Designing an antibody against an EfeO-type cupredoxin-like protein

The target is an EfeO-type cupredoxin-like domain-containing protein from a Gemmatimonadales bacterium: MHRRSWILVFMLLLAGSACGGSRAETPGPDDNPVLVVVTNNYALAMEISVIGAGTTHRLGTVDPGTSGRFTVPPGMIGGGPLEFRANPPPRANERVQAQSGRILVAPGAIVDFVITPRLFNSTATLRP

The starting antibody Fv is: VH: EVQLQQSGPELVKPGASVKISCKASGYILFGIPFNWMKQSPEKSLEWIGEINLGTGKTTDNQKFKAKATLTVDKSSSTAYMQLKSLTSEDSAVYYCARNNLNYWGQGTSVTVSS VL: DIVLTQSPASLAVSLGQRATISCRASESVLYEGVNFLQWYQQKPGQPPKVLIYAADYLQSGVPARFSGSGSGTDFSLNIHPVEEDDIAMYFCQQFEKPPYTFGGGTKLEIK

Backbone model:
Amino acid sequence: MHRRSWILVFMLLLAGSACGGSRAETPGPDDNPVLVVVTNNYALAMEISVIGAGTTHRLGTVDPGTSGRFTVPPGMIGGGPLEFRANPPPRANERVQAQSGRILVAPGAIVDFVITPRLFNSTATLRP
Amino acid sequence: EVQLQQSGPELVKPGASVKISCKASGYILFGIPFNWMKQSPEKSLEWIGEINLGTGKTTDNQKFKAKATLTVDKSSSTAYMQLKSLTSEDSAVYYCARNNLNYWGQGTSVTVSS
Amino acid sequence: DIVLTQSPASLAVSLGQRATISCRASESVLYEGVNFLQWYQQKPGQPPKVLIYAADYLQSGVPARFSGSGSGTDFSLNIHPVEEDDIAMYFCQQFEKPPYTFGGGTKLEIK
């Protein structure tokens, strides 16, 4: 269980009504998203997926030599480790894949998933 | 987006050395190497080598191994290339690039003249 | 070293017509079903810009009138229809193995 600064926000909310900019609720995964920044150094565009909490979710595509930013679905946060995968778009005879390895994330984390030129050393790390 | 800013033009004499810088800005990943290219006045492009920002480890084109020395400064996200024992054949535009050569610096003109 | 031979070195094409640029590799750049070959456009005073990756995939943001074809050792870049904005140098480049190498370039001009 990993919570972010909940108590301070919660205490402030007991005094207000109809507050516009201030939010009354404690932060959760929906309010404090996990981002993954994917850098693709492989030769092909890569479709990015995240696996965890008993499910697989497609995040999007990153062209070769570029980076993309994606939000991890909030329902996957706190259900155990995640793994990121990269696959080329469907085309006959292309079966290569990059996998990040398993990584535990908390709400508000930023993950860097680096797809390497030959795929096998691809990895995910947490930003400080 | 990563942006690469190279040092300005160099006019140098034969036999001298020059050190070209390539500063990365934006979001920087240590595992992504800096690459260096030479473009001659006849427009041909040659890969000089690459250097890993995190480890300082290089992969060099053997043709340039005696000519070019690649280094990095992690704290400033800057790669350097030193060219030594300059001759007129070293006059060119030198580029740095990252991410499968998708992000290129603006180029650094080096002119070697007597 | 993998030598890339481009032809022609220079090409003049009327607006609206087709330009075709050839790149031949001295060794195959095909590895595990993927061609490690890119095409670049370079305008005067600018660094090269990727047009085509993996021989025949269009880089995002590049107009559809650019296309690539070929596999293994023989590759082509096609521009149809040719527009004024296409006046540039064009290079092929392999990164199947170090040292990474470039073709000699092709200058495209408008007749």

Numbering runs sequentially along each chain. The heavy chain meets target strand residues Thr39, Gly65 and Asp112 and nearby loops, while the light chain covers target loop residues including Ala43, Leu44, Arg91 and Arg118. All structures and binding effects here are computed, not measured. Each mutant is built on, and compared with, the current lead, the best design so far.

1. What happens with leucine in place of heavy-chain Ile32 (CDR-H1) and aspartate in place of light-chain Glu96 (CDR-L3)? Predicted binding is about unchanged, and the starting design stays. Ile32 rests against target Thr39, and the Glu96 backbone hydrogen-bonds to target Arg118. The mutant's placement is too uncertain to show whether these contacts survive.

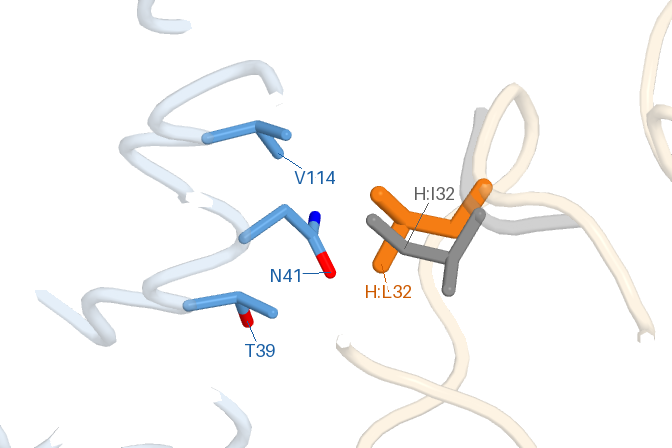
Leucine (orange) in place of heavy-chain Ile32 (gray), with target Thr39, Asn41 and Val114 (blue). Each close-up shows one of several predicted models, with close polar atoms joined by dashes; the description keeps to bonds found in a majority of the models.

2. How about leucine in place of heavy-chain Asn100 and threonine in place of heavy-chain Asn102, both in CDR-H3? The pair is predicted to strengthen binding and is carried forward. Both asparagines hydrogen-bond to the target backbone. Leu100 instead nestles against target Asn41, Tyr42, Pro64 and Gly65, while Thr102 keeps contact with that glycine. Broader nonpolar packing may outweigh the lost bonds, though neither edit is tested alone.

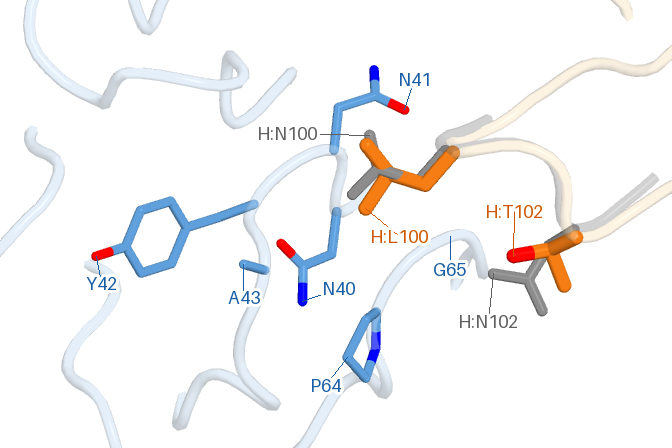
Leucine and threonine in place of heavy-chain Asn100 and Asn102, with target Asn41, Tyr42, Pro64 and Gly65.

3. What follows from valine in place of light-chain Gln59 and proline in place of light-chain Ser60, in CDR-L2? Predicted binding is greatly reduced, so both are dropped. Gln59 only grazes target Pro64, but Ser60 hydrogen-bonds to target Asp63. Proline cannot donate that bond and restricts the backbone, a possible cause, although no reliable pose emerges.

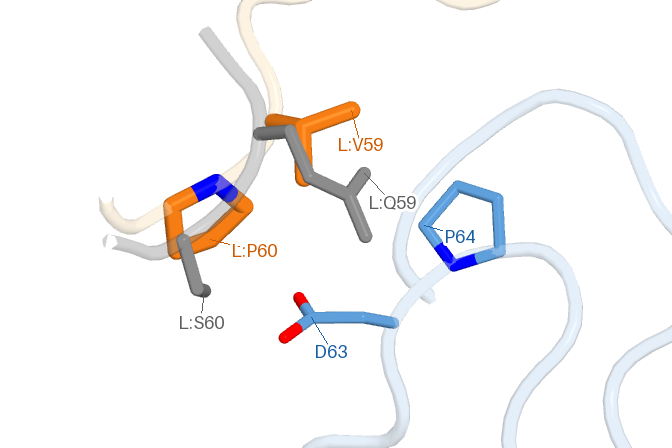
Valine and proline in place of light-chain Gln59 and Ser60, with target Asp63 and Pro64.

4. How does a mutant fare with tryptophan in place of heavy-chain Tyr27, valine in place of heavy-chain Leu29 and tyrosine in place of light-chain Ala54? It is predicted to bind far worse and is discarded. In CDR-H1, Tyr27 hydrogen-bonds to target Asp112 and Arg127, and Leu29 touches target Thr39 and Asp112. Ala54, in CDR-L2, meets target Leu44. The larger rings may not fit, but the new contacts are uncertain.

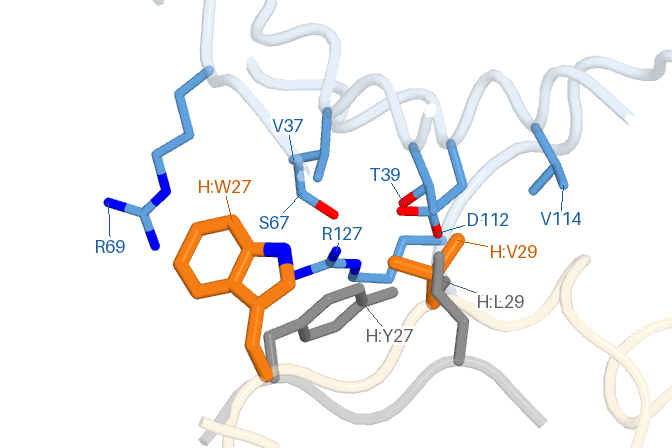
Tryptophan and valine in place of heavy-chain Tyr27 and Leu29, with target Thr39, Asp112 and Arg127.

5. What about tyrosine in place of heavy-chain Leu100 and aspartate in place of light-chain Gly33 (CDR-L1)? These edits are expected to reduce affinity sharply, and the current lead stands. Gly33 has no lasting target contact, whereas Leu100 lies against target Asn41 and Pro64, where a ring might be crowded. Without a dependable pose, either edit could be responsible.

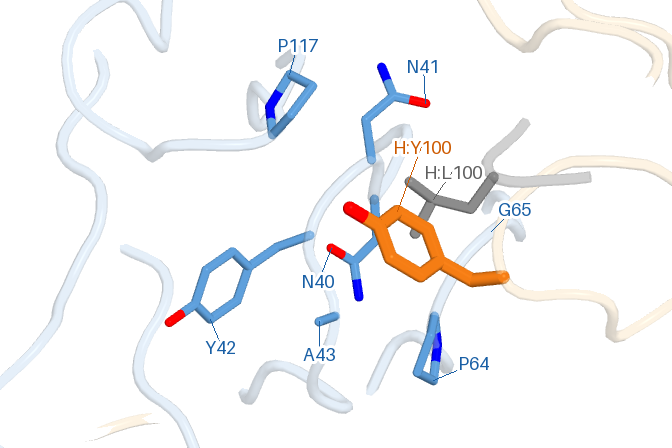
Tyrosine in place of heavy-chain Leu100, with target Asn41, Tyr42 and Pro64.

6. What comes of tyrosine in place of heavy-chain Phe30, histidine in place of light-chain Phe95 and aspartate in place of light-chain Glu96? Predicted binding is improved, making this the current lead. In CDR-L3, Asp96 retains the backbone hydrogen bond to target Arg118 and adds a salt bridge, perhaps because the shorter acid positions its charge better. His95 meets target Ala43, whereas Phe95 only brushes target Arg118. Position 30, in CDR-H1, makes no steady contact either way.

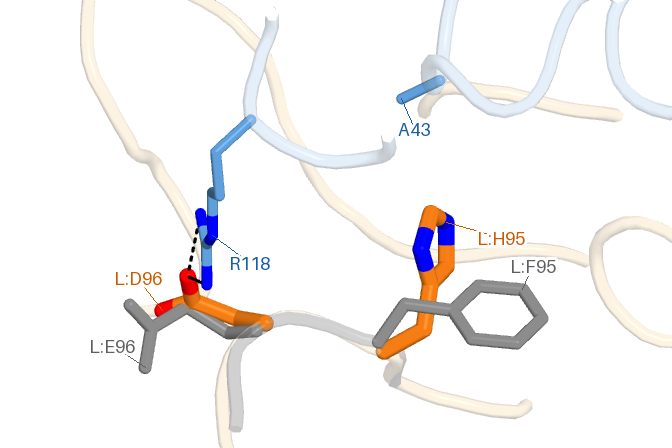
Histidine and aspartate in place of light-chain Phe95 and Glu96, with target Ala43 and Arg118.

7. And histidine in place of heavy-chain Leu100, with asparagine in place of both light-chain Gly33 and Val34? This combination is expected to hurt badly and is set aside. It removes leucine from beside target Pro64 and the CDR-L1 valine from beside target Leu44. Polar replacements may suit those nonpolar neighbors poorly, though the mutant cannot be placed reliably.

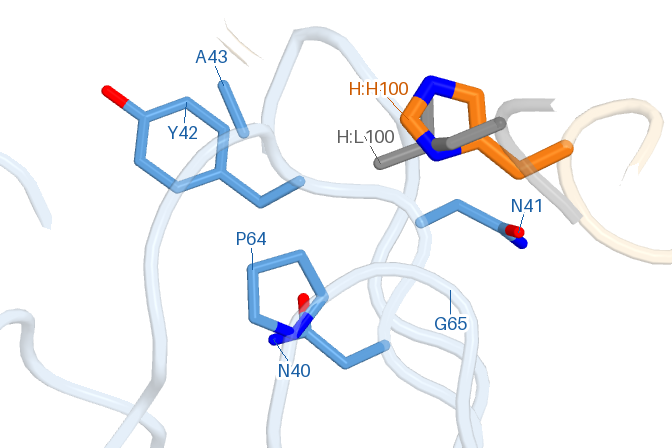
Histidine in place of heavy-chain Leu100, with target Asn41, Pro64 and Gly65.

8. What is the effect of aspartate in place of heavy-chain Ile32, phenylalanine in place of heavy-chain Leu100 and serine in place of light-chain Asp96? Together they are predicted to weaken binding greatly, and none is kept. No trustworthy pose results, but each edit has a plausible cost. Aspartate brings charge where isoleucine touches target Thr39, phenylalanine adds bulk near target Pro64, and serine cannot form the salt bridge to target Arg118.

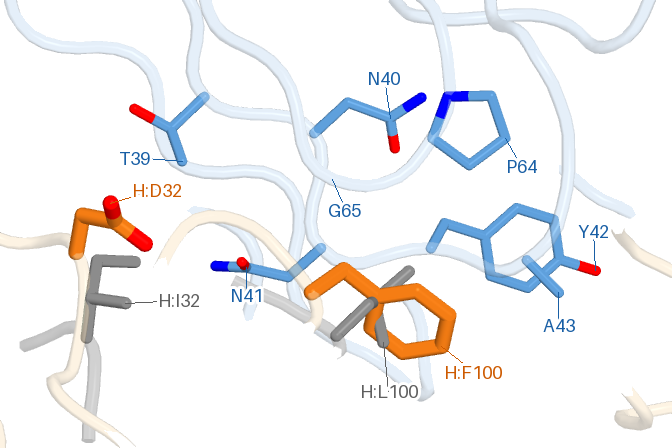
Aspartate and phenylalanine in place of heavy-chain Ile32 and Leu100, with target Thr39, Asn41 and Pro64.

9. How do methionine in place of heavy-chain Ile32, lysine in place of light-chain Gln59 and glutamate in place of light-chain Lys97 (CDR-L3) fare? The mutant is predicted to bind worse, so the current lead remains. Methionine keeps the contact with target Thr39, while Lys59 and Glu97 merely skim target Asp63 and Arg118, respectively. The cost may lie elsewhere: heavy-chain Tyr27 loses its hydrogen bond to target Asp112, and heavy-chain Thr102 its packing against target Gly65.

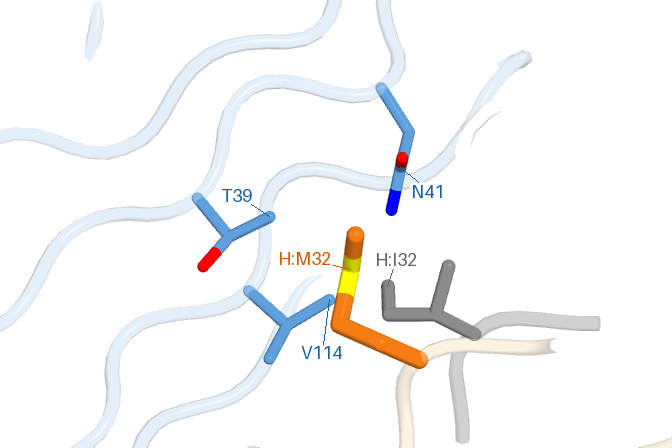
Methionine in place of heavy-chain Ile32, with target Thr39, Asn41 and Val114.

10. What happens with threonine in place of heavy-chain Ile28, histidine in place of heavy-chain Pro33 and lysine in place of light-chain Gln59? They are expected to enhance affinity, and all join the current lead. Neither old CDR-H1 residue holds a steady contact, but Thr28 now meets target Val37 and His33 grazes target Asn41. Position 59 remains marginal. Heavy-chain Tyr30 gains a backbone hydrogen bond to target Thr39 and contact with target Asp112, and heavy-chain Asn99 hydrogen-bonds to target Asn41. Heavy-chain Tyr27 and Leu29 give up some contacts, suggesting that the loop resettles.

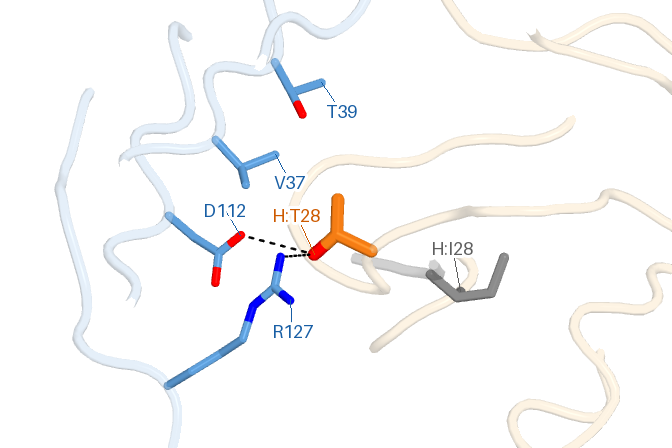
Threonine in place of heavy-chain Ile28, with target Val37, Thr39, Asp112 and Arg127.

11. What about threonine in place of heavy-chain Tyr30, valine in place of light-chain Tyr31 (CDR-L1) and methionine in place of light-chain Tyr53 (framework)? Predicted binding is much reduced, and the tyrosines stay. Thr30 adds a hydrogen bond to target Asp112 but leaves target Arg127, and Val31 still touches target Arg118. Met53 keeps target Pro64 but loses target Leu44 and Ala45. Light-chain Val34 also leaves that leucine, so uncovering it may be costly.

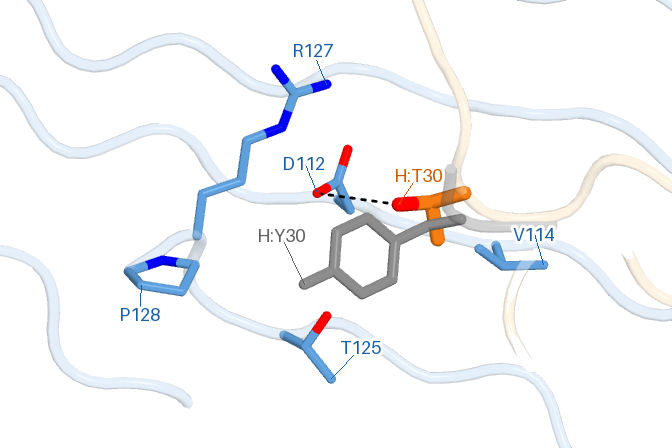
Threonine in place of heavy-chain Tyr30, with target Asp112, Val114 and Arg127.

12. What follows from leucine in place of light-chain Val34, alanine in place of light-chain Phe36 and aspartate in place of light-chain Tyr57? The set is predicted to weaken binding markedly and is dropped. In CDR-L1, Leu34 reaches further than valine, but Ala36 abandons target Tyr42 and Ala43. In CDR-L2, Asp57 keeps target Leu44 yet loses target Pro89 and Arg91, despite the arginine's opposite charge. Losing the two rings probably outweighs the gain.

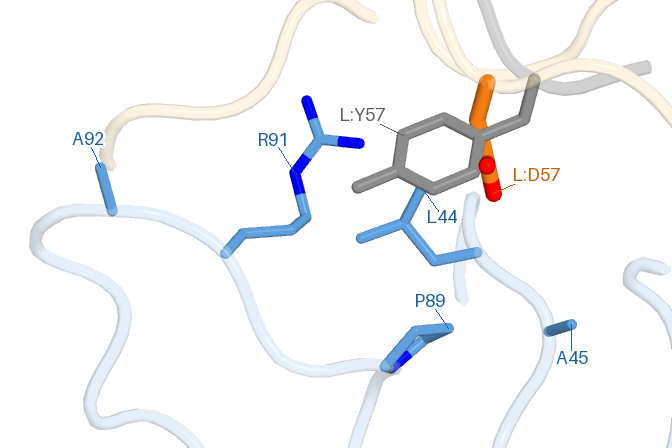
Aspartate in place of light-chain Tyr57, with target Leu44, Pro89 and Arg91.

13. How does the design respond to isoleucine in place of heavy-chain Asn99 (CDR-H3), proline in place of light-chain Tyr31 and tyrosine in place of light-chain Phe36? It is predicted to bind far worse, so the current lead holds. Ile99 touches target Thr39 but forfeits the hydrogen bond to target Asn41. Pro31 scarcely reaches target Arg118, and Tyr36 trades target Tyr42 and Ala43 for target Pro117 and Arg118. The antibody shifts, and lost contacts at heavy-chain Thr28 and Tyr30 may add to the cost.

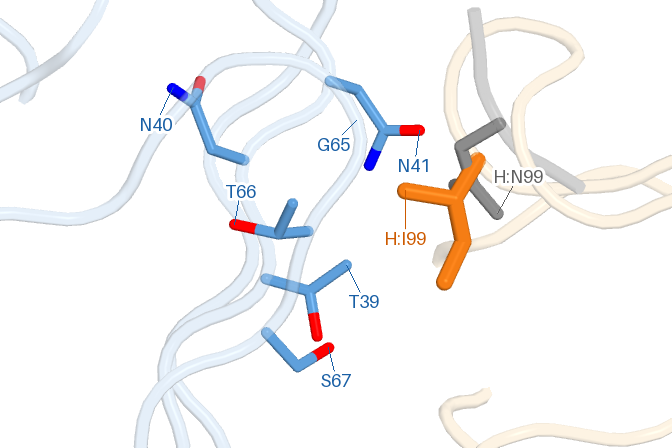
Isoleucine in place of heavy-chain Asn99, with target Thr39, Asn41 and Gly65.

14. What comes of isoleucine in place of heavy-chain Thr28 and histidine in place of light-chain Phe36? The pair is expected to hurt and is not kept. Ile28 exchanges contact with target Val37 for a backbone hydrogen bond to target Arg127. The smaller, more polar His36 loses target Tyr42 and only brushes target Ala43. Reduced packing at either site could explain the result.

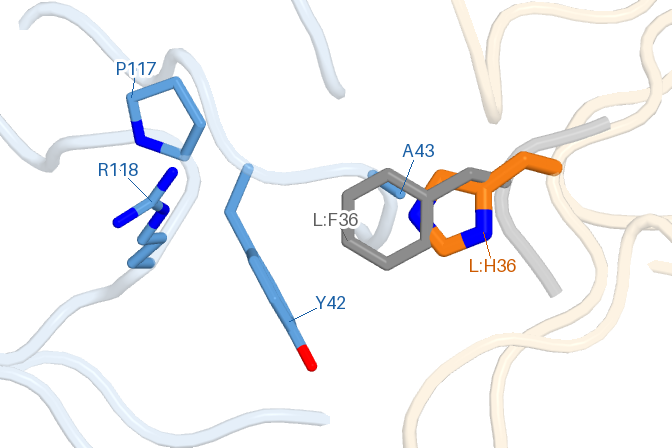
Histidine in place of light-chain Phe36, with target Tyr42, Ala43 and Arg118.

The best design is mutant 10, which also carries the edits of mutants 2 and 6. It is predicted to bind far better than the start, with moderate confidence in its modelled interface: VH: EVQLQQSGPELVKPGASVKISCKASGYTLYGIHFNWMKQSPEKSLEWIGEINLGTGKTTDNQKFKAKATLTVDKSSSTAYMQLKSLTSEDSAVYYCARNLLTYWGQGTSVTVSS VL: DIVLTQSPASLAVSLGQRATISCRASESVLYEGVNFLQWYQQKPGQPPKVLIYAADYLKSGVPARFSGSGSGTDFSLNIHPVEEDDIAMYFCQQHDKPPYTFGGGTKLEIK

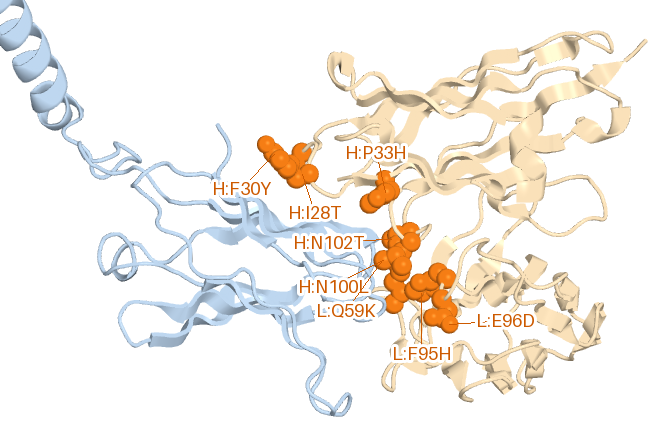
The final complex, with the target pale blue, the antibody pale orange and side chains that differ from the start as orange spheres.

On the heavy chain, the predictions favor aliphatic Leu100 with small Thr102 against target Pro64 and Gly65, and polar Asn99 bonding to target Asn41. They also favor heavy-chain Thr28 and Tyr30 along the strands bearing target Val37, Thr39 and Asp112. On the light chain, they favor Val34, Ala54, Tyr53 and Tyr57 around target Leu44, Phe36 against target Tyr42 and Ala43, and acidic Asp56 and Asp96 opposite target Arg91 and Arg118, respectively.

The predictions disfavor rings at heavy-chain position 100, replacing the light-chain aromatics at 36, 53 and 57, and proline at light-chain position 60. Because every mutant combines edits, each of these preferences is an inference.